Client: The target is an AlpA family transcriptional regulator from Enterobacterales: MVTSNQPPAQDYPTLEDSIMTKNISLLDNQLVDMRFITKLTGLTDKWFYKLIKDELFPKPIKLGRSSRWKKSEVELWLQQRIADSRGH

The starting antibody Fv is: VH: QVQLVQSGAEVKKPGSSVKVSCKASGGSIRHWLLHWVRQAPGQGLEWMGGIFVKFGAADYNQRFKGRVTITADESTSTAYMELSSLRSEDTAVYYCARLINILHIPSEDDYWGQGTLVTVSS VL: DIVMTQTPLSLSVTPGQPASISCRSSQSLLNILGYTMLHWYLQKPGQSPQLLIYFASKRASGVPDRFSGSGSGTDFTLKISRVEAEDVGVYYCMQALEMPLTFGQGTKLEIK

Here is the predicted structure of the unmutated complex.
């Protein structure tokens, strides 16, 4: 019986996809919060607060008592971590 | 490639601690997100925590909060998991693993250590 | 935490017959980049888990094409088109969308 469910999984980023992702993301200056960052990466806020303290993650933009990050900077940070994991 | 080789089996008394090592041969773990997963006899798999080695940033399953410490020494390509205040329920095989995720979109492989049996008995 | 529920918990199959294992998550496993963060593992007796299927439908290196994965959102299926003796073990689904990483309870496959 042929499944009617199309596989939703996308091809995963390659080195060329990392370059393409960079191009797509660099024109996006939206601000994002910590919830977006954790959902994007699958990592916890505790990790990111440690990285921010150690100056290893883009510095937040303070909007009153709230912290925000440029989406493009967060995505570039992620792309660099992916590139590092591939032996760059 | 890369292989994860864990330290040998241990027999421990309740109330003590155990520290399991996980050494990567054939490569650096600097840029890895390395996980620890355990399996009690006849039971399923349970994630204990992980460490982003480059940053020394670790996080833990809240179920183990306060008893688990995960560290890494990138100069020796070795990660460690220490479990304290051992109980008989901690008898399990302990695995280290690099699992597929968004950071490790690989040429299609996980890496798992061979497992370390820790037996807690009086 | 994302709860992963597998059915059935055990499965006894005549060699050469198909097998199907279901996995349901308590929330969607689709991440904002469009990847479905659902993986399938087989743990053969006495061995470490081995990856079979990643991102719901991609076969890992060296995995025979009789294994296939499908599904999206919260409902996922692992199928084995023709079960062989070497397929004996416990099958786990795992979500990798967020920490804590969580596994289904496991499905023990036996040959009858």
């Amino acid at each position: 019986m042929v499944t009617s469910n199309q596989p939703p999984a996308q091809d995963y980023p390659t080195l060329e996809d990392s370059i393409m992702t960079k191009n797509i993301s660099l024109l996006d200056n939206q601000l994002v919060d910590m919830r977006f960052i954790t959902k994007l990466t699958g990592l916890t806020d505790k990790w990111f607060y440690k990285l921010i303290k150690d100056e290893l993650f883009p510095k937040p933009i303070k909007l009153g008592r709230s912290s925000r990050w440029k989406k493009s900077e967060v995505e570039l940070w992620l792309q660099q971590r992916i590139a590092d994991s591939r032996g760059h | 490639q890369v292989q994860l080789v864990q330290s040998g089996a241990e027999v421990k008394k309740p109330g003590s601690s155990v520290k399991v090592s996980c050494k990567a041969s054939g490569g650096s773990i600097r840029h890895w997100l390395l996980h620890w997963v355990r399996q009690a006899p006849g039971q399923g798999l349970e994630w204990m925590g992980g460490i982003f080695v480059k940053f020394g940033a670790a996080d833990y399953n809240q179920r183990f909060k306060g008893r688990v410490t995960i560290t890494a020494d990138e100069s020796t390509s070795t990660a460690y998991m220490e479990l304290s205040s051992l109980r008989s329920e901690d008898t399990a095989v302990y695995y280290c693993a690099r699992l597929i995720n968004i950071l490790h979109i690989p040429s299609e492989d996980d890496y798992w250590g061979q497992g370390t049996l820790v037996t807690v008995s009086s | 935490d994302i709860v992963m529920t597998q059915t059935p918990l055990s499965l006894s199959v005549t060699p050469g017959q198909p097998a199907s294992i279901s996995c349901r998550s308590s929330q969607s496993l689709l991440n904002i980049l469009g990847y479905t963060m659902l993986h399938w593992y087989l743990q053969k007796p006495g061995q470490s888990p081995q990856l079979l299927i990643y991102f719901a439908s991609k076969r890992a290196s060296g995995v025979p094409d009789r294994f296939s994965g499908s599904g999206s959102g919260t409902d996922f299926t692992l199928k084995i088109s023709r079960v062989e003796a070497e397929d004996v073990g416990v099958y786990y689904c795992m979500q990798a969308l967020e920490m804590p990483l969580t596994f289904g309870q496991g499905t023990k496959l036996e040959i009858k």

Consultant: All the structures and outcomes here are computed predictions, and none has been confirmed by experiment.

Client: With the antibody's heavy chain (HC) and light chain (LC) each numbered sequentially, what does HC I102→V do?

Consultant: HC I102, in CDR-H3, rests against target T41. Valine is predicted to be tolerated, with no real change in rank. The variant cannot be placed reliably on the target, so it is unclear whether the shorter side chain keeps that contact. The starting sequence remains the working design.

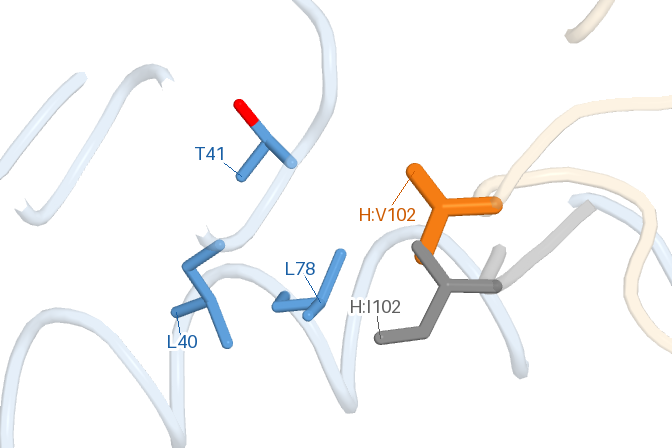
HC I102→V is shown with the old side chain in gray, the new one in orange, and target L40, T41 and L78 in blue. Throughout, dashed lines are the polar contacts of just the one model drawn; the text goes by what most predictions agree on, which may be fewer bonds.

Client: What about LC L97→Q?

Consultant: This CDR-L3 leucine only grazes target G42. Predicted affinity is about the same, so the leucine stays. The binder shifts, and glutamine brushes G42 just as lightly, which suggests that neither side chain contributes much.

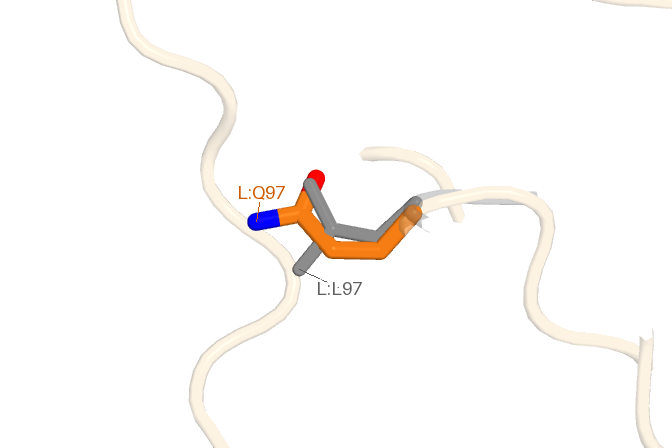
LC L97→Q is shown with no target residue close enough to draw.

Client: How does HC F52→Q fare?

Consultant: HC F52, in CDR-H2, lies against target W47 and R81. The substitution is predicted to diminish binding and is set aside. No dependable placement emerges, but a polar amide is probably a poor replacement for a hydrophobic surface beside the tryptophan.

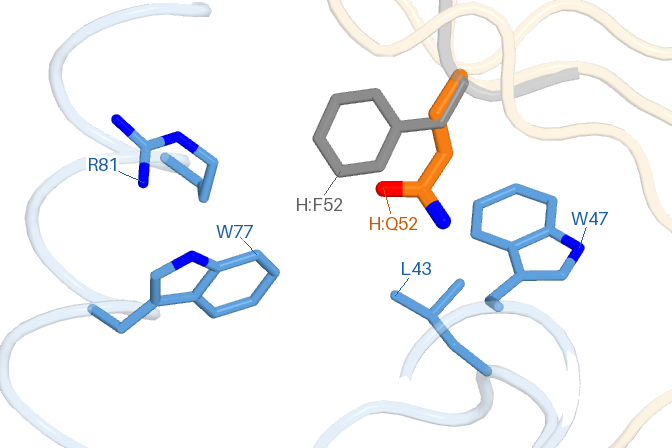
HC F52→Q is overlaid on the earlier design's pose, near target L43, W47, W77 and R81.

Client: And HC L103→E?

Consultant: This CDR-H3 leucine forms a backbone hydrogen bond to target S85. The variant ranks lower, so leucine is retained. Its contacts are uncertain. Glutamate could in principle make the same backbone bond, so the likelier problem is a charge near the target's hydrophobic L43, L78 and I82.

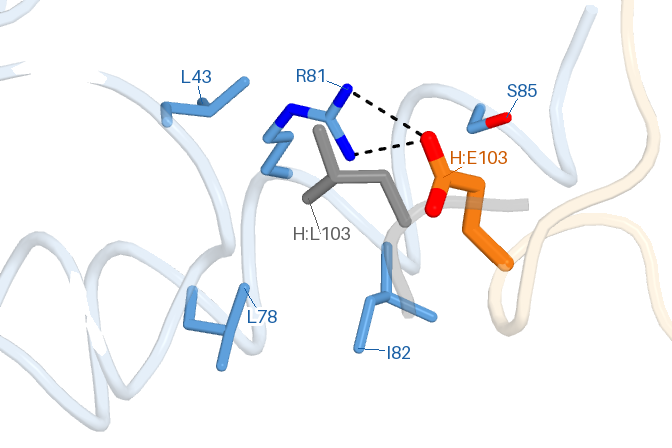
HC L103→E appears among target L43, L78, R81, I82 and S85.

Client: What happens with HC I105→M?

Consultant: HC I105, also in CDR-H3, has no consistent contact with the target in the working design. Predicted affinity decreases, and the substitution is dropped. The variant has no trustworthy bound arrangement, and the contacts do not explain the loss.

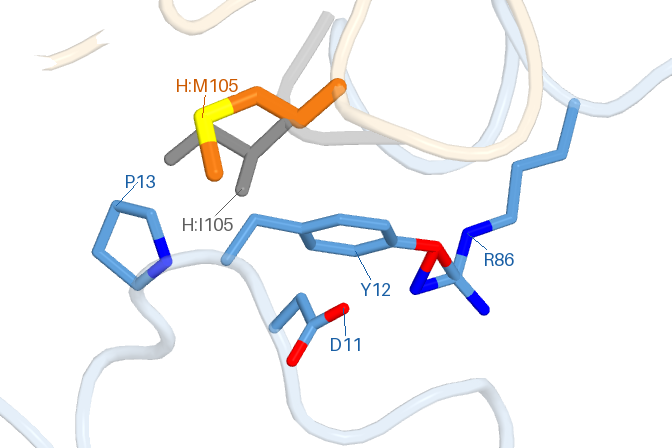
HC I105→M is drawn with target D11, Y12, P13 and R86.

Client: What does HC G50→F do?

Consultant: HC G50, in CDR-H2, has no side chain and scarcely reaches target W47. Phenylalanine is predicted to boost binding greatly, and this variant becomes the working design. The ring sits against target L43 and W47, probably filling space that glycine leaves empty.

The binder also shifts, gaining backbone hydrogen bonds from HC A57 to target W47, HC A58 to target K50, and HC I105 to target R86. HC L33 and LC M99 lose their contacts with W47. The benefit may therefore come from both the ring and the new seating.

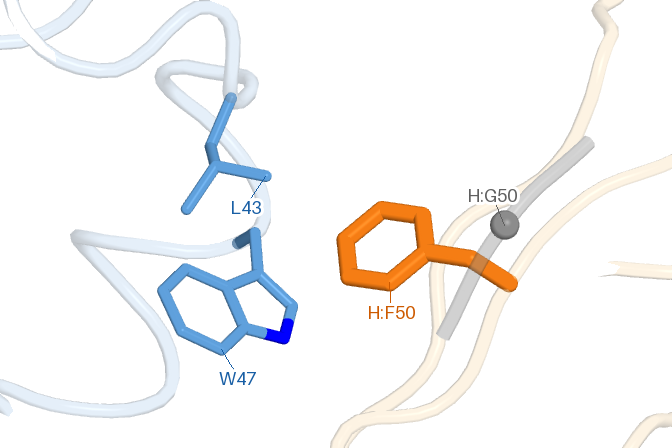
HC G50→F is shown beside target L43 and W47.

Client: On that background, what about LC M99→S?

Consultant: LC M99, in CDR-L3, now leans on target L43 and T44. Predicted affinity is far lower with serine, so methionine stays. The new contacts cannot be assigned with confidence, but a short polar side chain probably cannot cover L43 as the long, flexible methionine does.

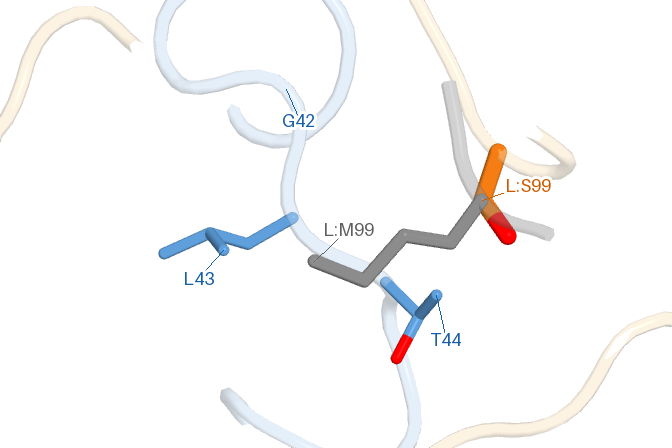
LC M99→S appears with target G42, L43 and T44.

Client: How does LC N31→D compare?

Consultant: LC N31, in CDR-L1, makes only glancing contact with target K39. Aspartate is predicted to be severely damaging and is not kept. An acid near a lysine can look attractive, but this substitution also removes asparagine's ability to donate a hydrogen bond. The charge may face backbone carbonyl oxygens instead, though without a reliable structure that remains an inference.

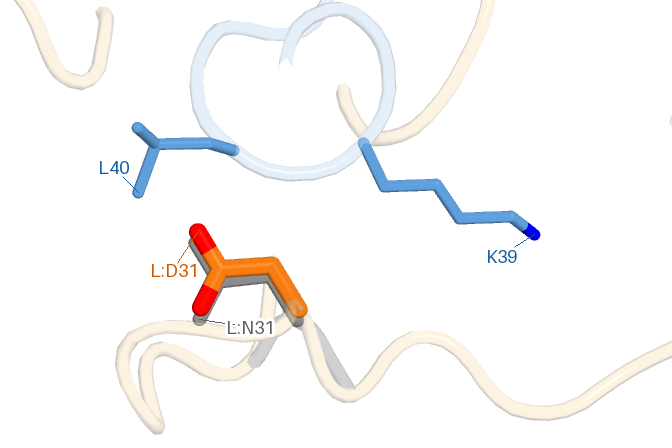
LC N31→D is drawn next to target K39 and L40.

Client: And its neighbor, LC I32→F?

Consultant: LC I32 nestles against F36 and L40 on a target helix. The variant ranks far lower, leaving the working design unchanged. Its position on the target is uncertain. Both side chains are hydrophobic, so shape is the likely issue: a rigid ring may not fit where the branched isoleucine does.

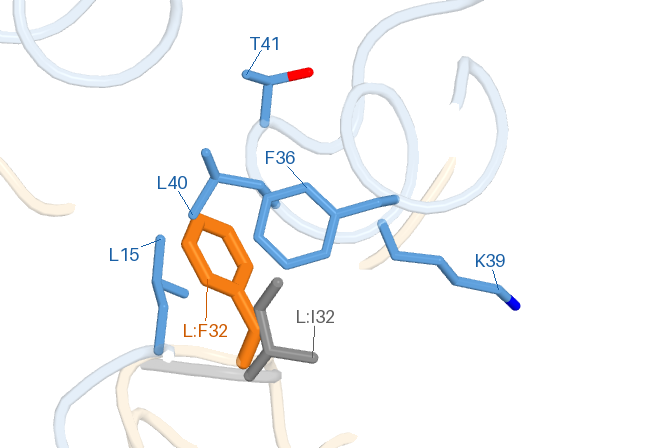
LC I32→F is overlaid on the earlier design's pose, near target F36, K39, L40 and T41.

Client: What comes of LC N31→H?

Consultant: This replaces the same asparagine at the edge of target K39. Predicted affinity increases, and LC H31 joins HC F50 in the working design. Histidine hydrogen-bonds to the backbone of target K39 and L40 and rests against L40. As the binder adjusts, HC F55 gains contact with target W47 and W77, while HC I105 loses its backbone bond to target R86.

Together with the aspartate result, this suggests that the site favors a hydrogen-bond donor with enough reach to meet the target backbone.

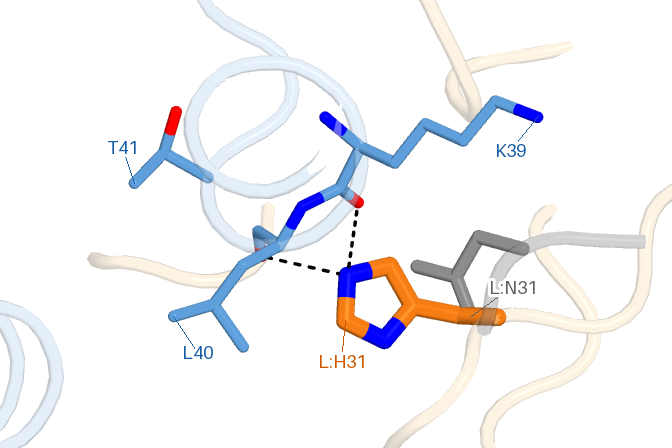
LC N31→H is shown with target K39, L40 and T41.

Client: What about HC N101→H?

Consultant: HC N101, in CDR-H3, makes no lasting contact with the target. The substitution is predicted to be advantageous and is carried forward. Histidine hydrogen-bonds to the backbone of target G42 and lies against G42 and L43, plausibly giving CDR-H3 a hold on this target loop.

The binder moves again. HC L103 gains contact with target L43 while giving up target R81 and its backbone bond to S85, and LC L33 comes away from target L40.

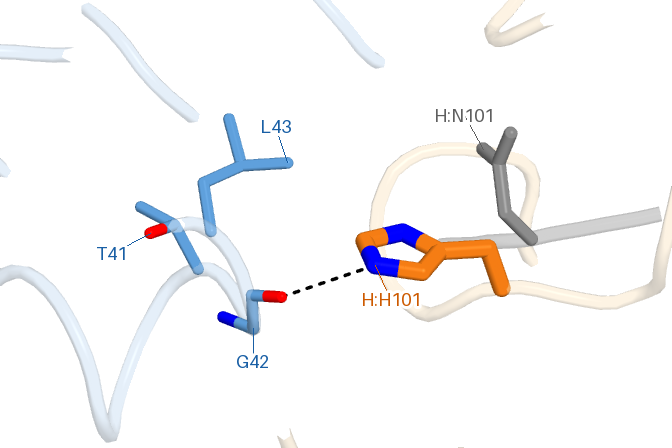
HC N101→H appears beside target T41, G42 and L43.

Client: How does HC H104→N turn out?

Consultant: HC H104, in CDR-H3, hydrogen-bonds to target S85. Predicted affinity is lower with asparagine, so histidine is retained. The new side chain only skims S85, perhaps because it is too short to hold the bond. HC L33 also loses target L43 while LC L33 regains target L40, so the cost may not be purely local.

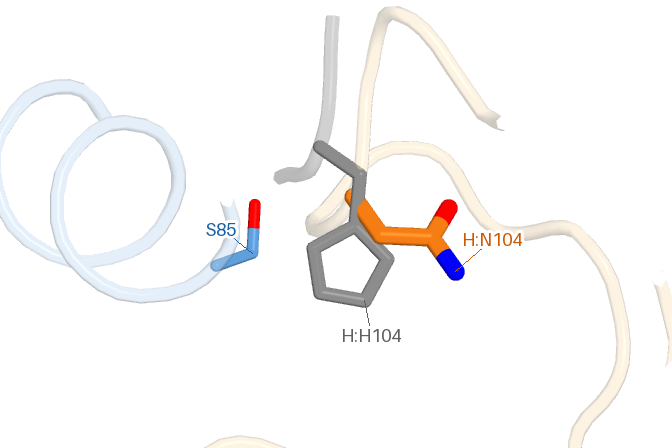
HC H104→N is drawn with target S85.

Client: What does HC F52→L do?

Consultant: The phenylalanine still contacts target W47 and R81. Leucine ranks about the same, and the working design keeps HC F52. Leucine holds on to W47 but not R81. Elsewhere, HC L103 picks up target R81, HC I102 meets target L78, and HC D59 moves its packing from target T44 to W47. The hydrogen bonds from HC H101 to target G42 and HC H104 to target S85 disappear, so the added packing may offset their loss.

Compared with glutamine on the earlier background, leucine suggests that hydrophobic character matters more here than an aromatic ring.

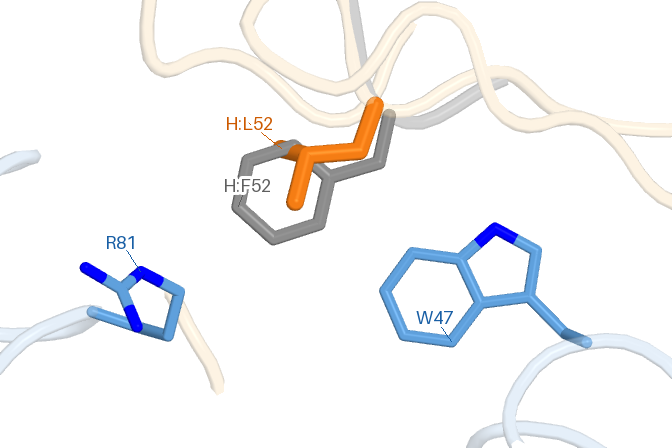
HC F52→L is shown next to target W47 and R81.

Client: And HC F50→G?

Consultant: This removes the ring that sits against target L43 and W47. Predicted affinity decreases sharply, so phenylalanine stays. Glycine hardly reaches W47, and the binder resettles. HC L33 moves from target L43 to W47, HC D59 also meets W47, and HC A57 leans on target K50. However, HC F55 loses its contact with W47, and HC A57 loses its backbone bond to that residue. The histidines added since apparently cannot make up for the missing ring.

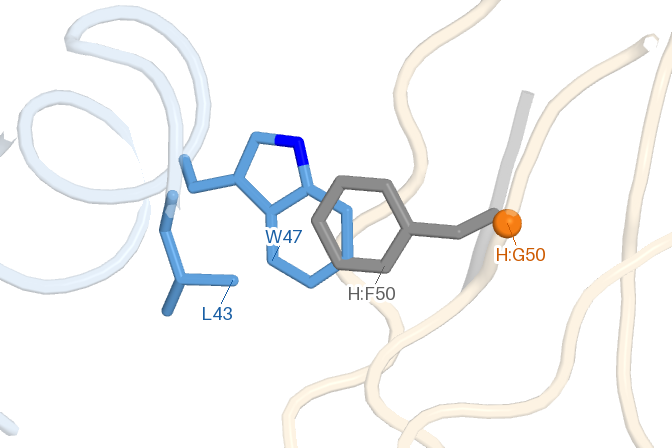
HC F50→G appears with target L43 and W47.

Client: What happens with LC R59→L?

Consultant: LC R59, in CDR-L2, has no persistent partner on the target. Predicted affinity is essentially unchanged, and the substitution is not adopted. Leucine finds no steady partner either, consistent with a position outside the interface.

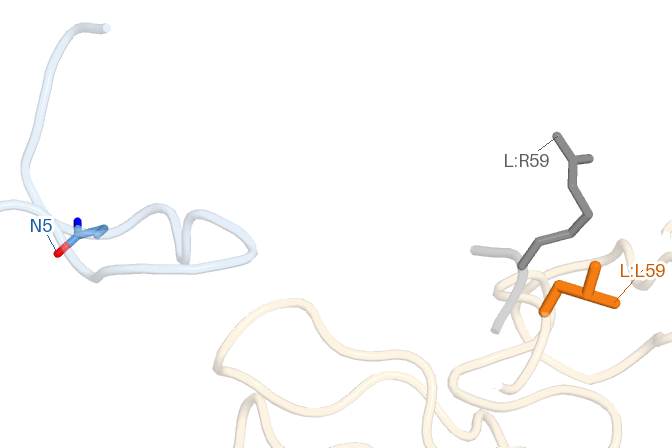
LC R59→L is drawn with target N5.

Client: How about HC L103→W?

Consultant: In the working design, this CDR-H3 leucine is tucked against target L43 and L78. Tryptophan ranks far lower and is set aside. It contacts target L43, W77, L78 and R81 and hydrogen-bonds to the backbone of target T41, while LC L33 regains target L40. But HC H101 loses both its bond and its packing with target G42, and HC L33 loses target L43.

The bulky ring probably makes its contacts at its neighbors' expense. With glutamate also disfavored, a medium-sized hydrophobic residue seems to suit this position.

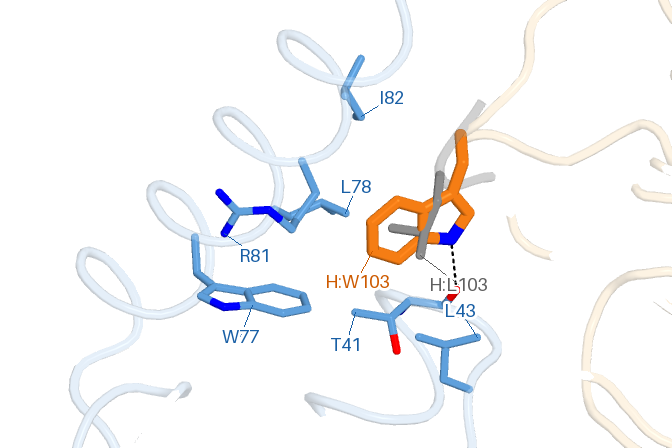
HC L103→W is shown among target T41, L43, W77, L78, R81 and I82.

Client: What does HC H101→K do?

Consultant: HC H101 lies against target G42 and L43 and bonds to the G42 backbone. Lysine is predicted to diminish binding greatly, so histidine remains. No reliable complex emerges. Lysine can donate hydrogen bonds, but its flexible, charged side chain probably suits this uncharged patch less well than a flat ring, which also offers more packing surface than the original asparagine.

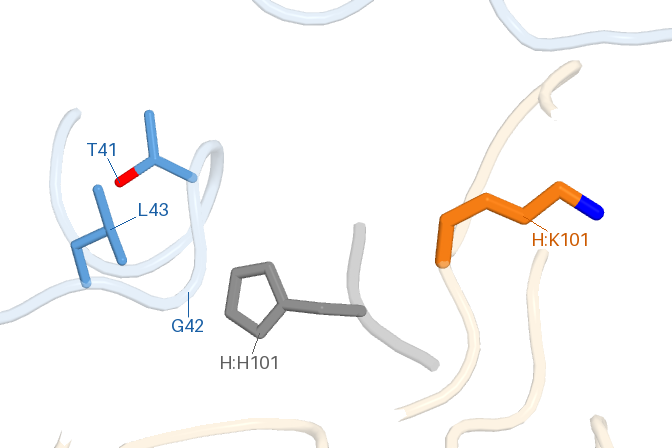
HC H101→K is overlaid on the earlier design's pose, near target T41, G42 and L43.

Client: Which design ranks highest overall?

Consultant: The one carrying HC G50→F + LC N31→H + HC N101→H, whose predicted affinity is far higher than the start's and whose interface is modelled with confidence. Its sequence is: VH: QVQLVQSGAEVKKPGSSVKVSCKASGGSIRHWLLHWVRQAPGQGLEWMGFIFVKFGAADYNQRFKGRVTITADESTSTAYMELSSLRSEDTAVYYCARLIHILHIPSEDDYWGQGTLVTVSS VL: DIVMTQTPLSLSVTPGQPASISCRSSQSLLHILGYTMLHWYLQKPGQSPQLLIYFASKRASGVPDRFSGSGSGTDFTLKISRVEAEDVGVYYCMQALEMPLTFGQGTKLEIK

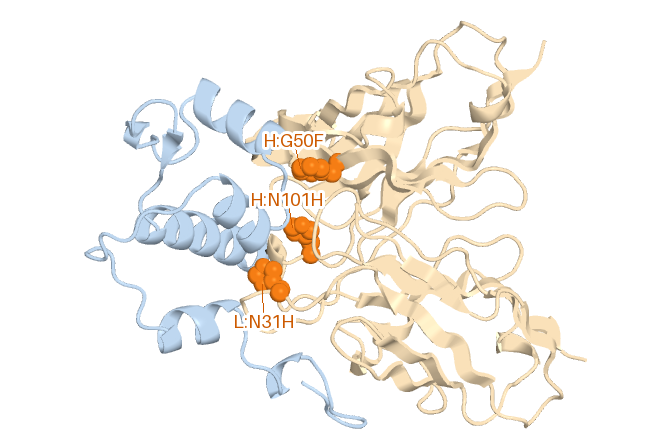
The whole final complex is shown with the target in pale blue, the binder in pale orange, and side chains that differ from the start as orange spheres.

Client: So what does this target want from a binder?

Consultant: The predictions favor well-fitted hydrophobic cover over target L43 and W47. The largest gain comes from phenylalanine at HC 50, which touches both. Around it, they favor phenylalanine or leucine at HC 52 against W47, leucine at HC 103 against target L43 and L78, and methionine at LC 99 against target L43 and T44. Isoleucine at LC 32 suits the nearby patch of target F36 and L40.

They also favor histidines that combine packing with hydrogen bonds to the target backbone: LC H31 at K39 and L40, and HC H101 at G42. At HC 104, histidine is preferred to asparagine beside target S85. The modelled interface further includes broad packing by HC F55 and salt bridges from HC K54 to target D84 and HC D59 to target K46, though no variant tests those positions.

The predictions argue against emptying HC 50, putting glutamine at HC 52 or serine at LC 99, and introducing aspartate at LC 31, lysine at HC 101 or glutamate at HC 103. Methionine at HC 105 is disfavored for no evident reason. Large rings are predicted to help where there appears to be room, as at HC 50, and to hurt at LC 32 and HC 103, where a smaller hydrophobic side chain already seems to fit.